The exodeoxyribonuclease VII small subunit, here from a Bdellovibrionales bacterium, pairs with a large subunit in a DNA-degrading enzyme. It poses a mixed chemical problem. Its helices offer a long oily surface, which rewards greasy side chains, but lysines and acids line that surface, and they reward a partner of opposite charge. A small two-helix binder must satisfy both. Structures and outcomes alike are computed, judged from modelled interfaces rather than measured at the bench.

Target sequence: MAQAAKKDASFEKNFQMLEKLSNELQDNKVSIDELVPRIKEALGAIKVCKNVLKQTKSQLSEIGREFEEIETEFDSEEDNVEE

Starting binder: SESSSESFEEAERELDEMDSELDRAVDRIIELLTEIADEVSSGKPDDVKEPIEEVASYLKALLELLKPN

The predicted pose of the binder on its target:
Amino acid sequence: MAQAAKKDASFEKNFQMLEKLSNELQDNKVSIDELVPRIKEALGAIKVCKNVLKQTKSQLSEIGREFEEIETEFDSEEDNVEE
Amino acid sequence: SESSSESFEEAERELDEMDSELDRAVDRIIELLTEIADEVSSGKPDDVKEPIEEVASYLKALLELLKPN
Repeated sequence: MAQAAKKDASFEKNFQMLEKLSNELQDNKVSIDELVPRIKEALGAIKVCKNVLKQTKSQLSEIGREFEEIETEFDSEEDNVEE
Repeated sequence: SESSSESFEEAERELDEMDSELDRAVDRIIELLTEIADEVSSGKPDDVKEPIEEVASYLKALLELLKPN
């Protein structure tokens, strides 16, 4: 279920940006002059990923509610029909 | 079925946990940026290596959490 959020195009794009920055920081490829702007981009990317997770959770809650309605309706129809 | 209902609830808890970890990471990265800014302002650019490595470590931990399975 959380993997659906991870497959979102915005999520994937921002994940790749975070990965690139993490690697560049480890390799000492980010100068001090670039550091603040690059980390601000990373915080923005994290915010996008959070928003995708929130949207996915909301969608998942709706689907779960709909699925429970279908199961309840199916169980009631099954009992009524067979009696 | 109960299996389907429990699966949705588990996924919601996983998403909440990921959201909480992202919030903590953001707070920590902001702290590290403040430390980096203070060290640069004090003329101690060599002292920024450790906080930069810590930011990279937090990003790597987040990437593992966010990584598709």

In the starting model, binder helix 1 lays F8, L15, L22, V26 and I29 along the target, while D16 pairs with the target's K57 and both D19 and D23 pair with its K50. Helix 2 adds I52, L59, L63 and L66, which reach target residues from L25 down to F11. Each trial changes the running best, which at first is this design.

Q: Late in helix 1, I36 packs on the target's L35. How would I36→V change the binder's engagement with the target?

A: It is predicted to leave engagement about unchanged, so I36 stays. V36 only grazes L35, and L15 loses its contact with L53. Valine is one carbon shorter but just as oily, which probably makes this a mild change.

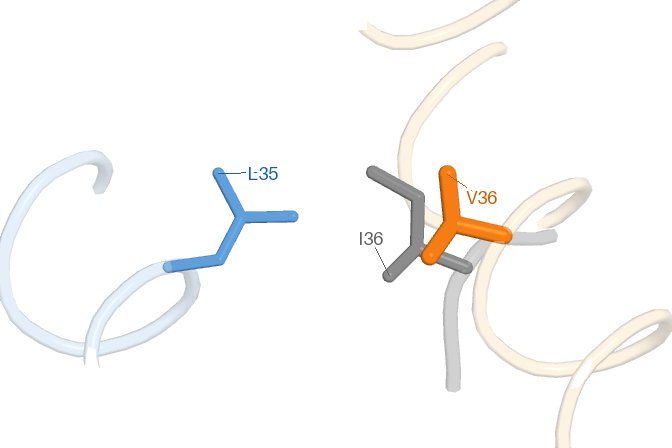
Close-up of I36→V with the target's L35; the old side chain is gray, the new one orange and the target's residues blue. Each close-up shows one of several predicted models, with close polar atoms joined by dashes; the discussion ignores those that don't recur across predictions.

Q: D19, in helix 1, packs on the target's K50 and forms a salt bridge with it. N69, the last residue, lies in a loop and has only faint contact with Q3. Following D19→V/N69→F, how does the binder compare with the running best in its binding to the target?

A: It is predicted to bind far better, and both substitutions carry forward. V19 packs on K50, L53 and K54, while F69 packs on F11, V52, L53 and T56. The likely reason is added oily contact, with D23 still there to pair with K50. The two changes arrive together, so neither can claim the credit.

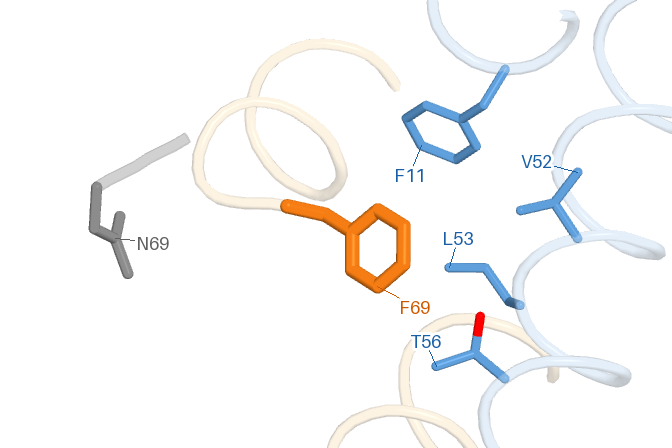
Close-up of N69→F with the target's F11, V52, L53 and T56, the old binder laid onto the new pose.

Q: I29, in helix 1, packs on the target's L43. Evaluate how I29→Y affects this binder compared with the running best.

A: It probably underperforms the running best by a wide margin, so I29 stays. Y29 keeps L43 and even adds I46, but I52 on helix 2 loses its contact with L25. Tyrosine is bulkier and carries a polar hydroxyl, which probably suits this oily stretch poorly.

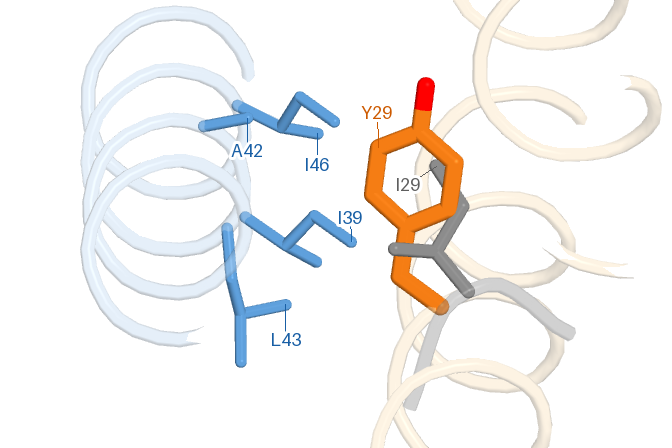
Close-up of I29→Y with the target's I39, A42, L43 and I46.

Q: D16, in helix 1, packs on the target's K57 and forms a salt bridge with it; F69 packs on F11, V52, L53 and T56. Is D16→R/F69→A likely to make the binder stickier toward the target?

A: No, the prediction is a much less sticky binder, and the running best stands. R16 still packs on K57 but now sets like charge beside it, and A69 has only slight contact with Q3. Lost charge pairing and lost oily bulk could both contribute; this trial cannot separate them.

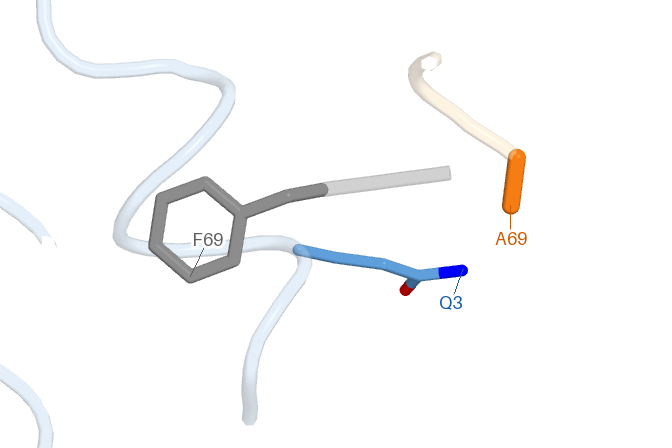
Close-up of F69→A with the target's Q3, the old binder laid onto the new pose.

Q: E12, in helix 1, packs on the target's L60 and S61, and its side chain hydrogen-bonds to both the side chain and the backbone of S61. Could you kindly advise me whether E12→Q weakens or strengthens the grip of this binder on the target?

A: It weakens the grip, according to the model, so E12 stays. Q12 packs on K57 and S61 and keeps the hydrogen bond to the S61 side chain, but loses the one to its backbone. That missing bond is a plausible reason.

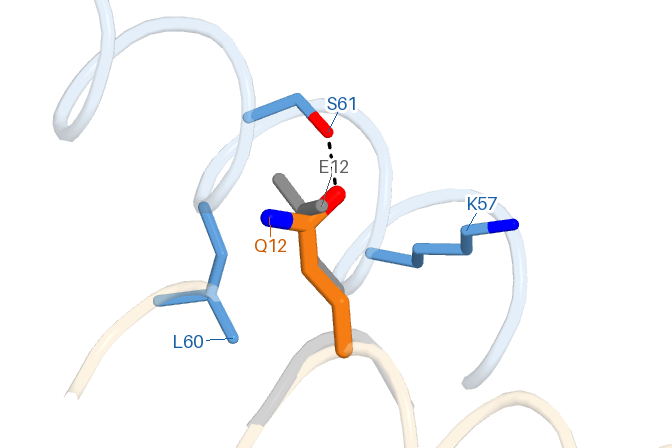
Close-up of E12→Q with the target's K57, L60 and S61.

Q: E17, in helix 1, makes no steady contact with the target. How would E17→R change the binder's engagement with the target?

A: It is predicted to strengthen engagement, and R17 joins the running best. Yet R17 makes no steady contact either. The substitution turns a negative charge into a positive one, but the contacts do not explain why that helps.

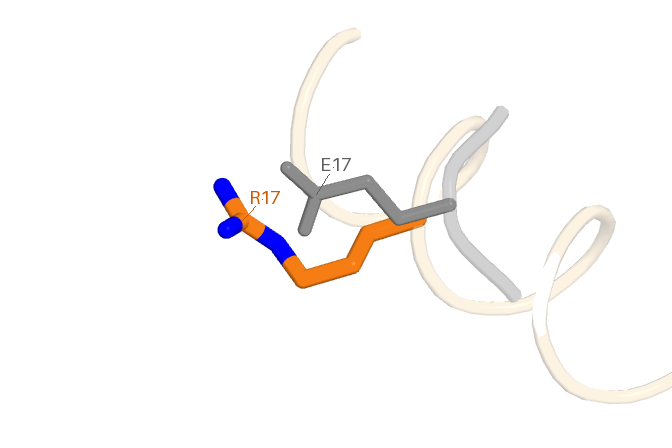
Close-up of E17→R, with no target residue near enough to be drawn.

Q: E50, in helix 2, also lacks a steady target contact. Following E50→K, how does the binder compare with the running best in its binding to the target?

A: It is expected to bind comparably, so E50 stays. K50 on the binder finds no steady partner either. With nothing touched before or after, the reversed charge probably has little to act on here.

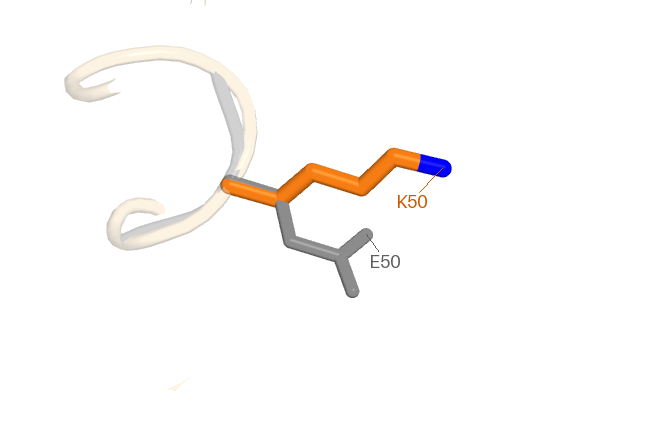
Close-up of E50→K, with no target residue near enough to be drawn.

Q: L62, in helix 2, packs on the target's I46. Evaluate how L62→V affects this binder compared with the running best.

A: It probably outperforms the running best, by the model's reckoning, and V62 carries forward. V62 packs on the same I46, so the contacts do not settle the matter. A slightly smaller oily side chain may simply fit better.

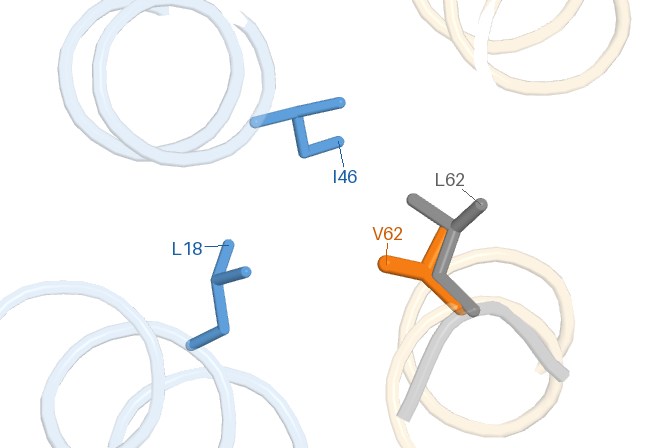
Close-up of L62→V with the target's L18 and I46.

Q: E2, near the start of helix 1, has no steady contact, while L63, in helix 2, packs on the target's F15, L18 and E19. Is E2→D/L63→M likely to make the binder stickier toward the target?

A: No, it is predicted to be less sticky, and neither substitution is kept. D2 still touches nothing steadily, M63 keeps all three neighbors, and L59 even gains A42. The contacts offer no reason for the loss, nor do they say which change is responsible.

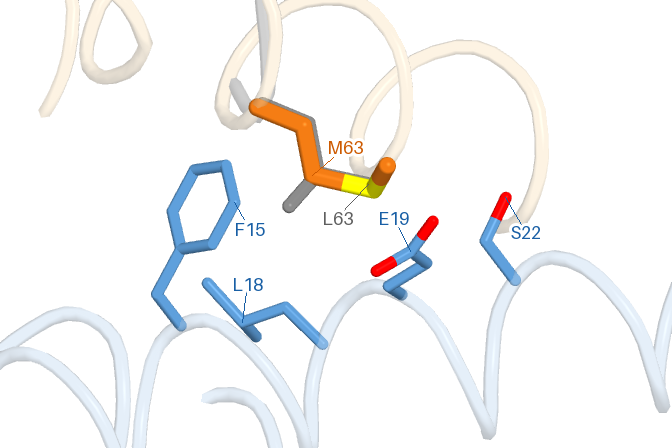
Close-up of L63→M with the target's F15, L18, E19 and S22.

Q: Side by side in helix 1, A11 has only slight contact with the target's L60, while E12 packs on K57, L60 and S61 and hydrogen-bonds to the side chain and backbone of S61. Could you kindly advise me whether A11→V/E12→P weakens or strengthens the grip of this binder on the target?

A: The modelled grip weakens, so A11 and E12 remain. V11 now packs on L60, but P12 keeps only K57. Nearby, F8 loses L60 and L15 loses L53. Proline's side chain cannot form the hydrogen bonds glutamate made to S61, a likely part of the cost, though the pair was tested together.

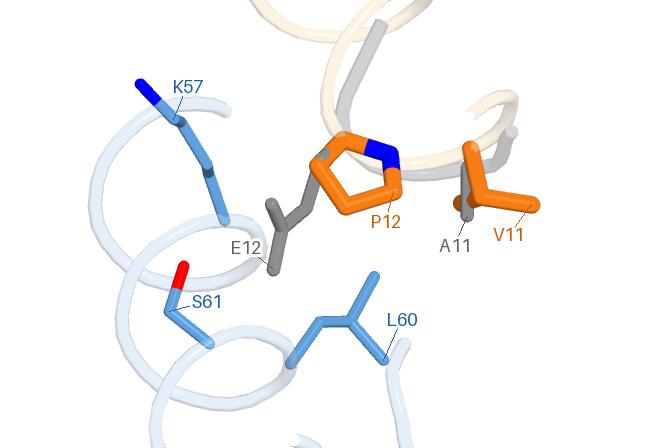
Close-up of A11→V/E12→P with the target's K57, L60 and S61.

Q: L63 packs on the target's F15, L18 and E19. How would L63→V, on its own, change the binder's engagement with the target?

A: It is predicted to leave engagement essentially unchanged, so L63 stays. V63 holds the same three residues, L59 gains A42 and K67 gains F15. Valine is smaller but still oily, which probably suffices here.

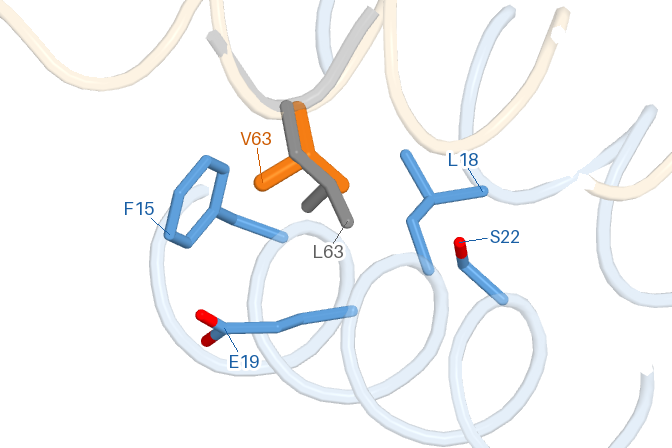
Close-up of L63→V with the target's F15, L18, E19 and S22.

Q: I30, in helix 1, packs on the target's L43, and F69 packs on F11, V52, L53 and T56. Following I30→T/F69→L, how does the binder compare with the running best in its binding to the target?

A: It is predicted to bind comparably, so I30 and F69 stay. This is puzzling: T30 just grazes L43, and L69 has only faint contact with Q3. P68 does gain F15, but the contacts do not really explain why so much lost packing costs so little.

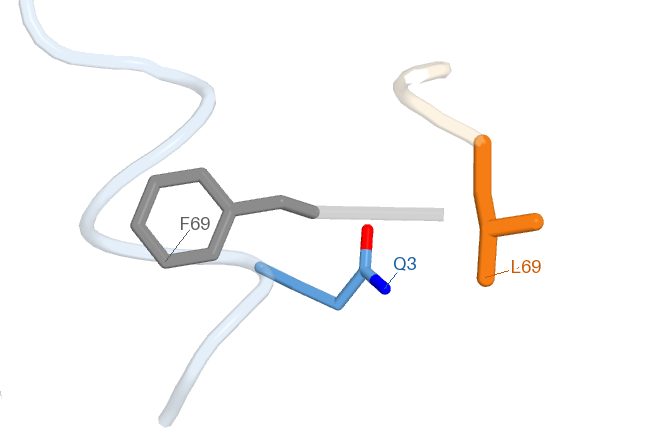
Close-up of F69→L with the target's Q3, the old binder laid onto the new pose.

Q: L66, near the end of helix 2, packs on the target's F11, F15 and C49. Evaluate how L66→Y affects this binder compared with the running best.

A: It probably underperforms the running best by a wide margin, on these predictions, and L66 stays. Y66 touches the same three residues, but F69 loses F11 and V52, and E12 loses L60. The larger, partly polar ring probably disturbs its surroundings.

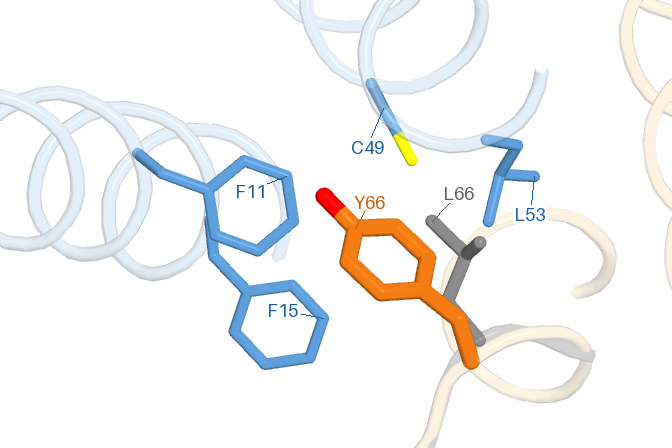
Close-up of L66→Y with the target's F11, F15, C49 and L53.

Q: P45, at the start of helix 2, lightly touches the target's I32. Is P45→L likely to make the binder stickier toward the target?

A: No, stickiness is predicted to stay about the same, and P45 remains. L45 touches I32 just as lightly, so its extra oily character probably finds little to bury against.

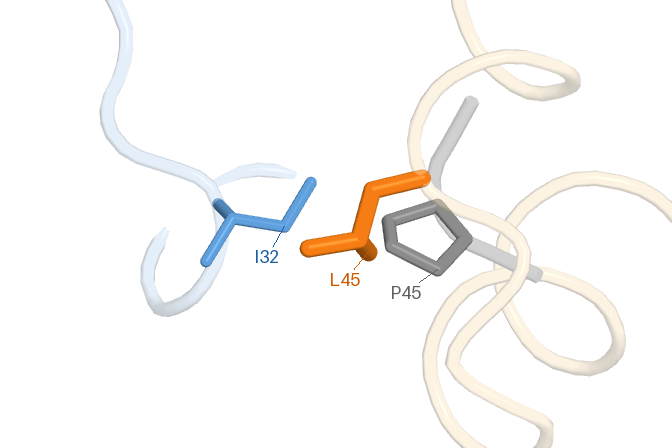
Close-up of P45→L with the target's I32.

Q: A11 has slight contact with the target's L60, and K60, in helix 2, hydrogen-bonds to the target's Q26. Could you kindly advise me whether A11→P/K60→Q weakens or strengthens the grip of this binder on the target?

A: Neither; the predicted grip is essentially unchanged, and the running best stands. P11 still only grazes L60, while Q60 hydrogen-bonds to S22 instead of Q26. Trading one polar partner for another is probably close to neutral.

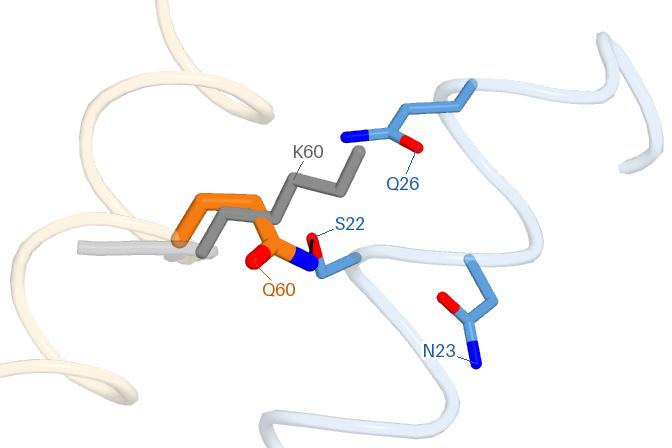
Close-up of K60→Q with the target's S22, N23 and Q26.

Q: A11 again, with its slight contact to the target's L60. How would A11→M, on its own, change the binder's engagement with the target?

A: It is predicted to leave engagement about unchanged, so A11 stays. M11 does pack on L60, as its longer oily side chain allows, but the added contact probably contributes little.

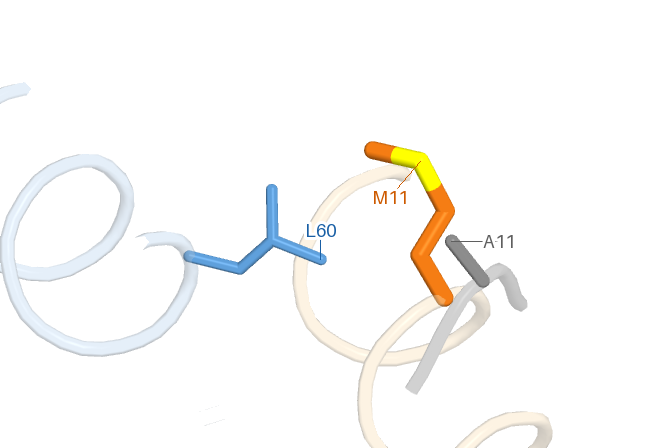
Close-up of A11→M with the target's L60.

Q: S1, in the leading loop, lightly touches the target's E71, and V62 packs on I46. Following S1→K/V62→L, how does the binder compare with the running best in its binding to the target?

A: It is predicted to bind far worse, so S1 and V62 stay. K1 makes no steady contact, even with an acid nearby, and L62 packs on I46 just as V62 did. Restoring leucine may hurt through its larger size, but the contacts do not show it, and the share due to S1→K is unknown.

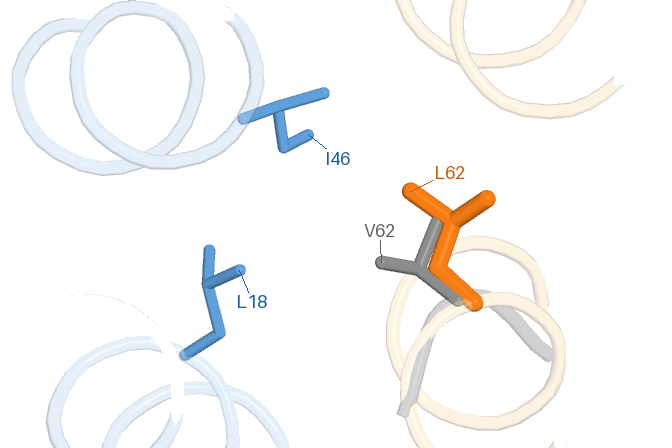
Close-up of V62→L with the target's L18 and I46.

Q: V62 packs on the target's I46. Evaluate how V62→A affects this binder compared with the running best.

A: It probably underperforms the running best, again as a prediction, and V62 stays. A62 only skims I46, so alanine is probably too small to fill the space.

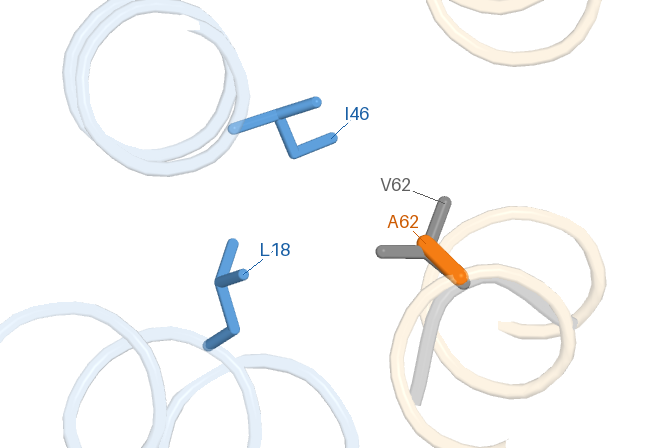
Close-up of V62→A with the target's L18 and I46.

The overall best is therefore the starting binder with E17→R, D19→V, L62→V and N69→F, predicted to bind far better than the start.

Final binder: SESSSESFEEAERELDRMVSELDRAVDRIIELLTEIADEVSSGKPDDVKEPIEEVASYLKAVLELLKPF

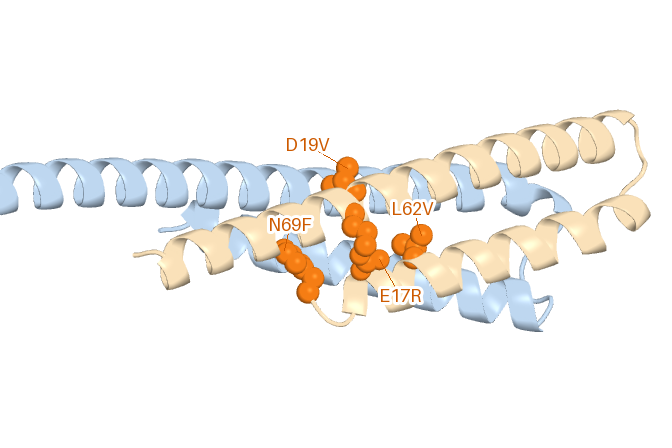
The whole final complex, target pale blue and binder pale orange, with the side chains that differ from the start as orange spheres.

So what does this target want from a binder? The predictions favor an oily spine on both helices. At 29 and 66, keep isoleucine and leucine, which meet the target's L43 and its F11, F15 and C49; tyrosine fares far worse at either place. At 62, facing I46, valine is favored over both leucine and alanine. Positions 36 and 63 are more forgiving, since valine holds level at each; methionine at 63 was tried only alongside E2→D, in a trial that lost ground.

Charge matters beside the lysines and S61. E12 is worth keeping, as neither glutamine nor proline matches it, though proline came with a second change. D16 pairs with K57, and placing arginine there looks unwise, though that test also removed F69. D23 pairs with K50, while V19 packs on that lysine and its neighbors. V19 and F69 entered together, so their separate worth is unknown, and leucine at 69, tried with I30→T, held level.

Positions 11, 45 and 50 touch the target weakly or not at all, and the changes tried there alone make little difference. R17 is the caution: it is predicted to help without touching the target, so a contact map is a guide and not the whole account.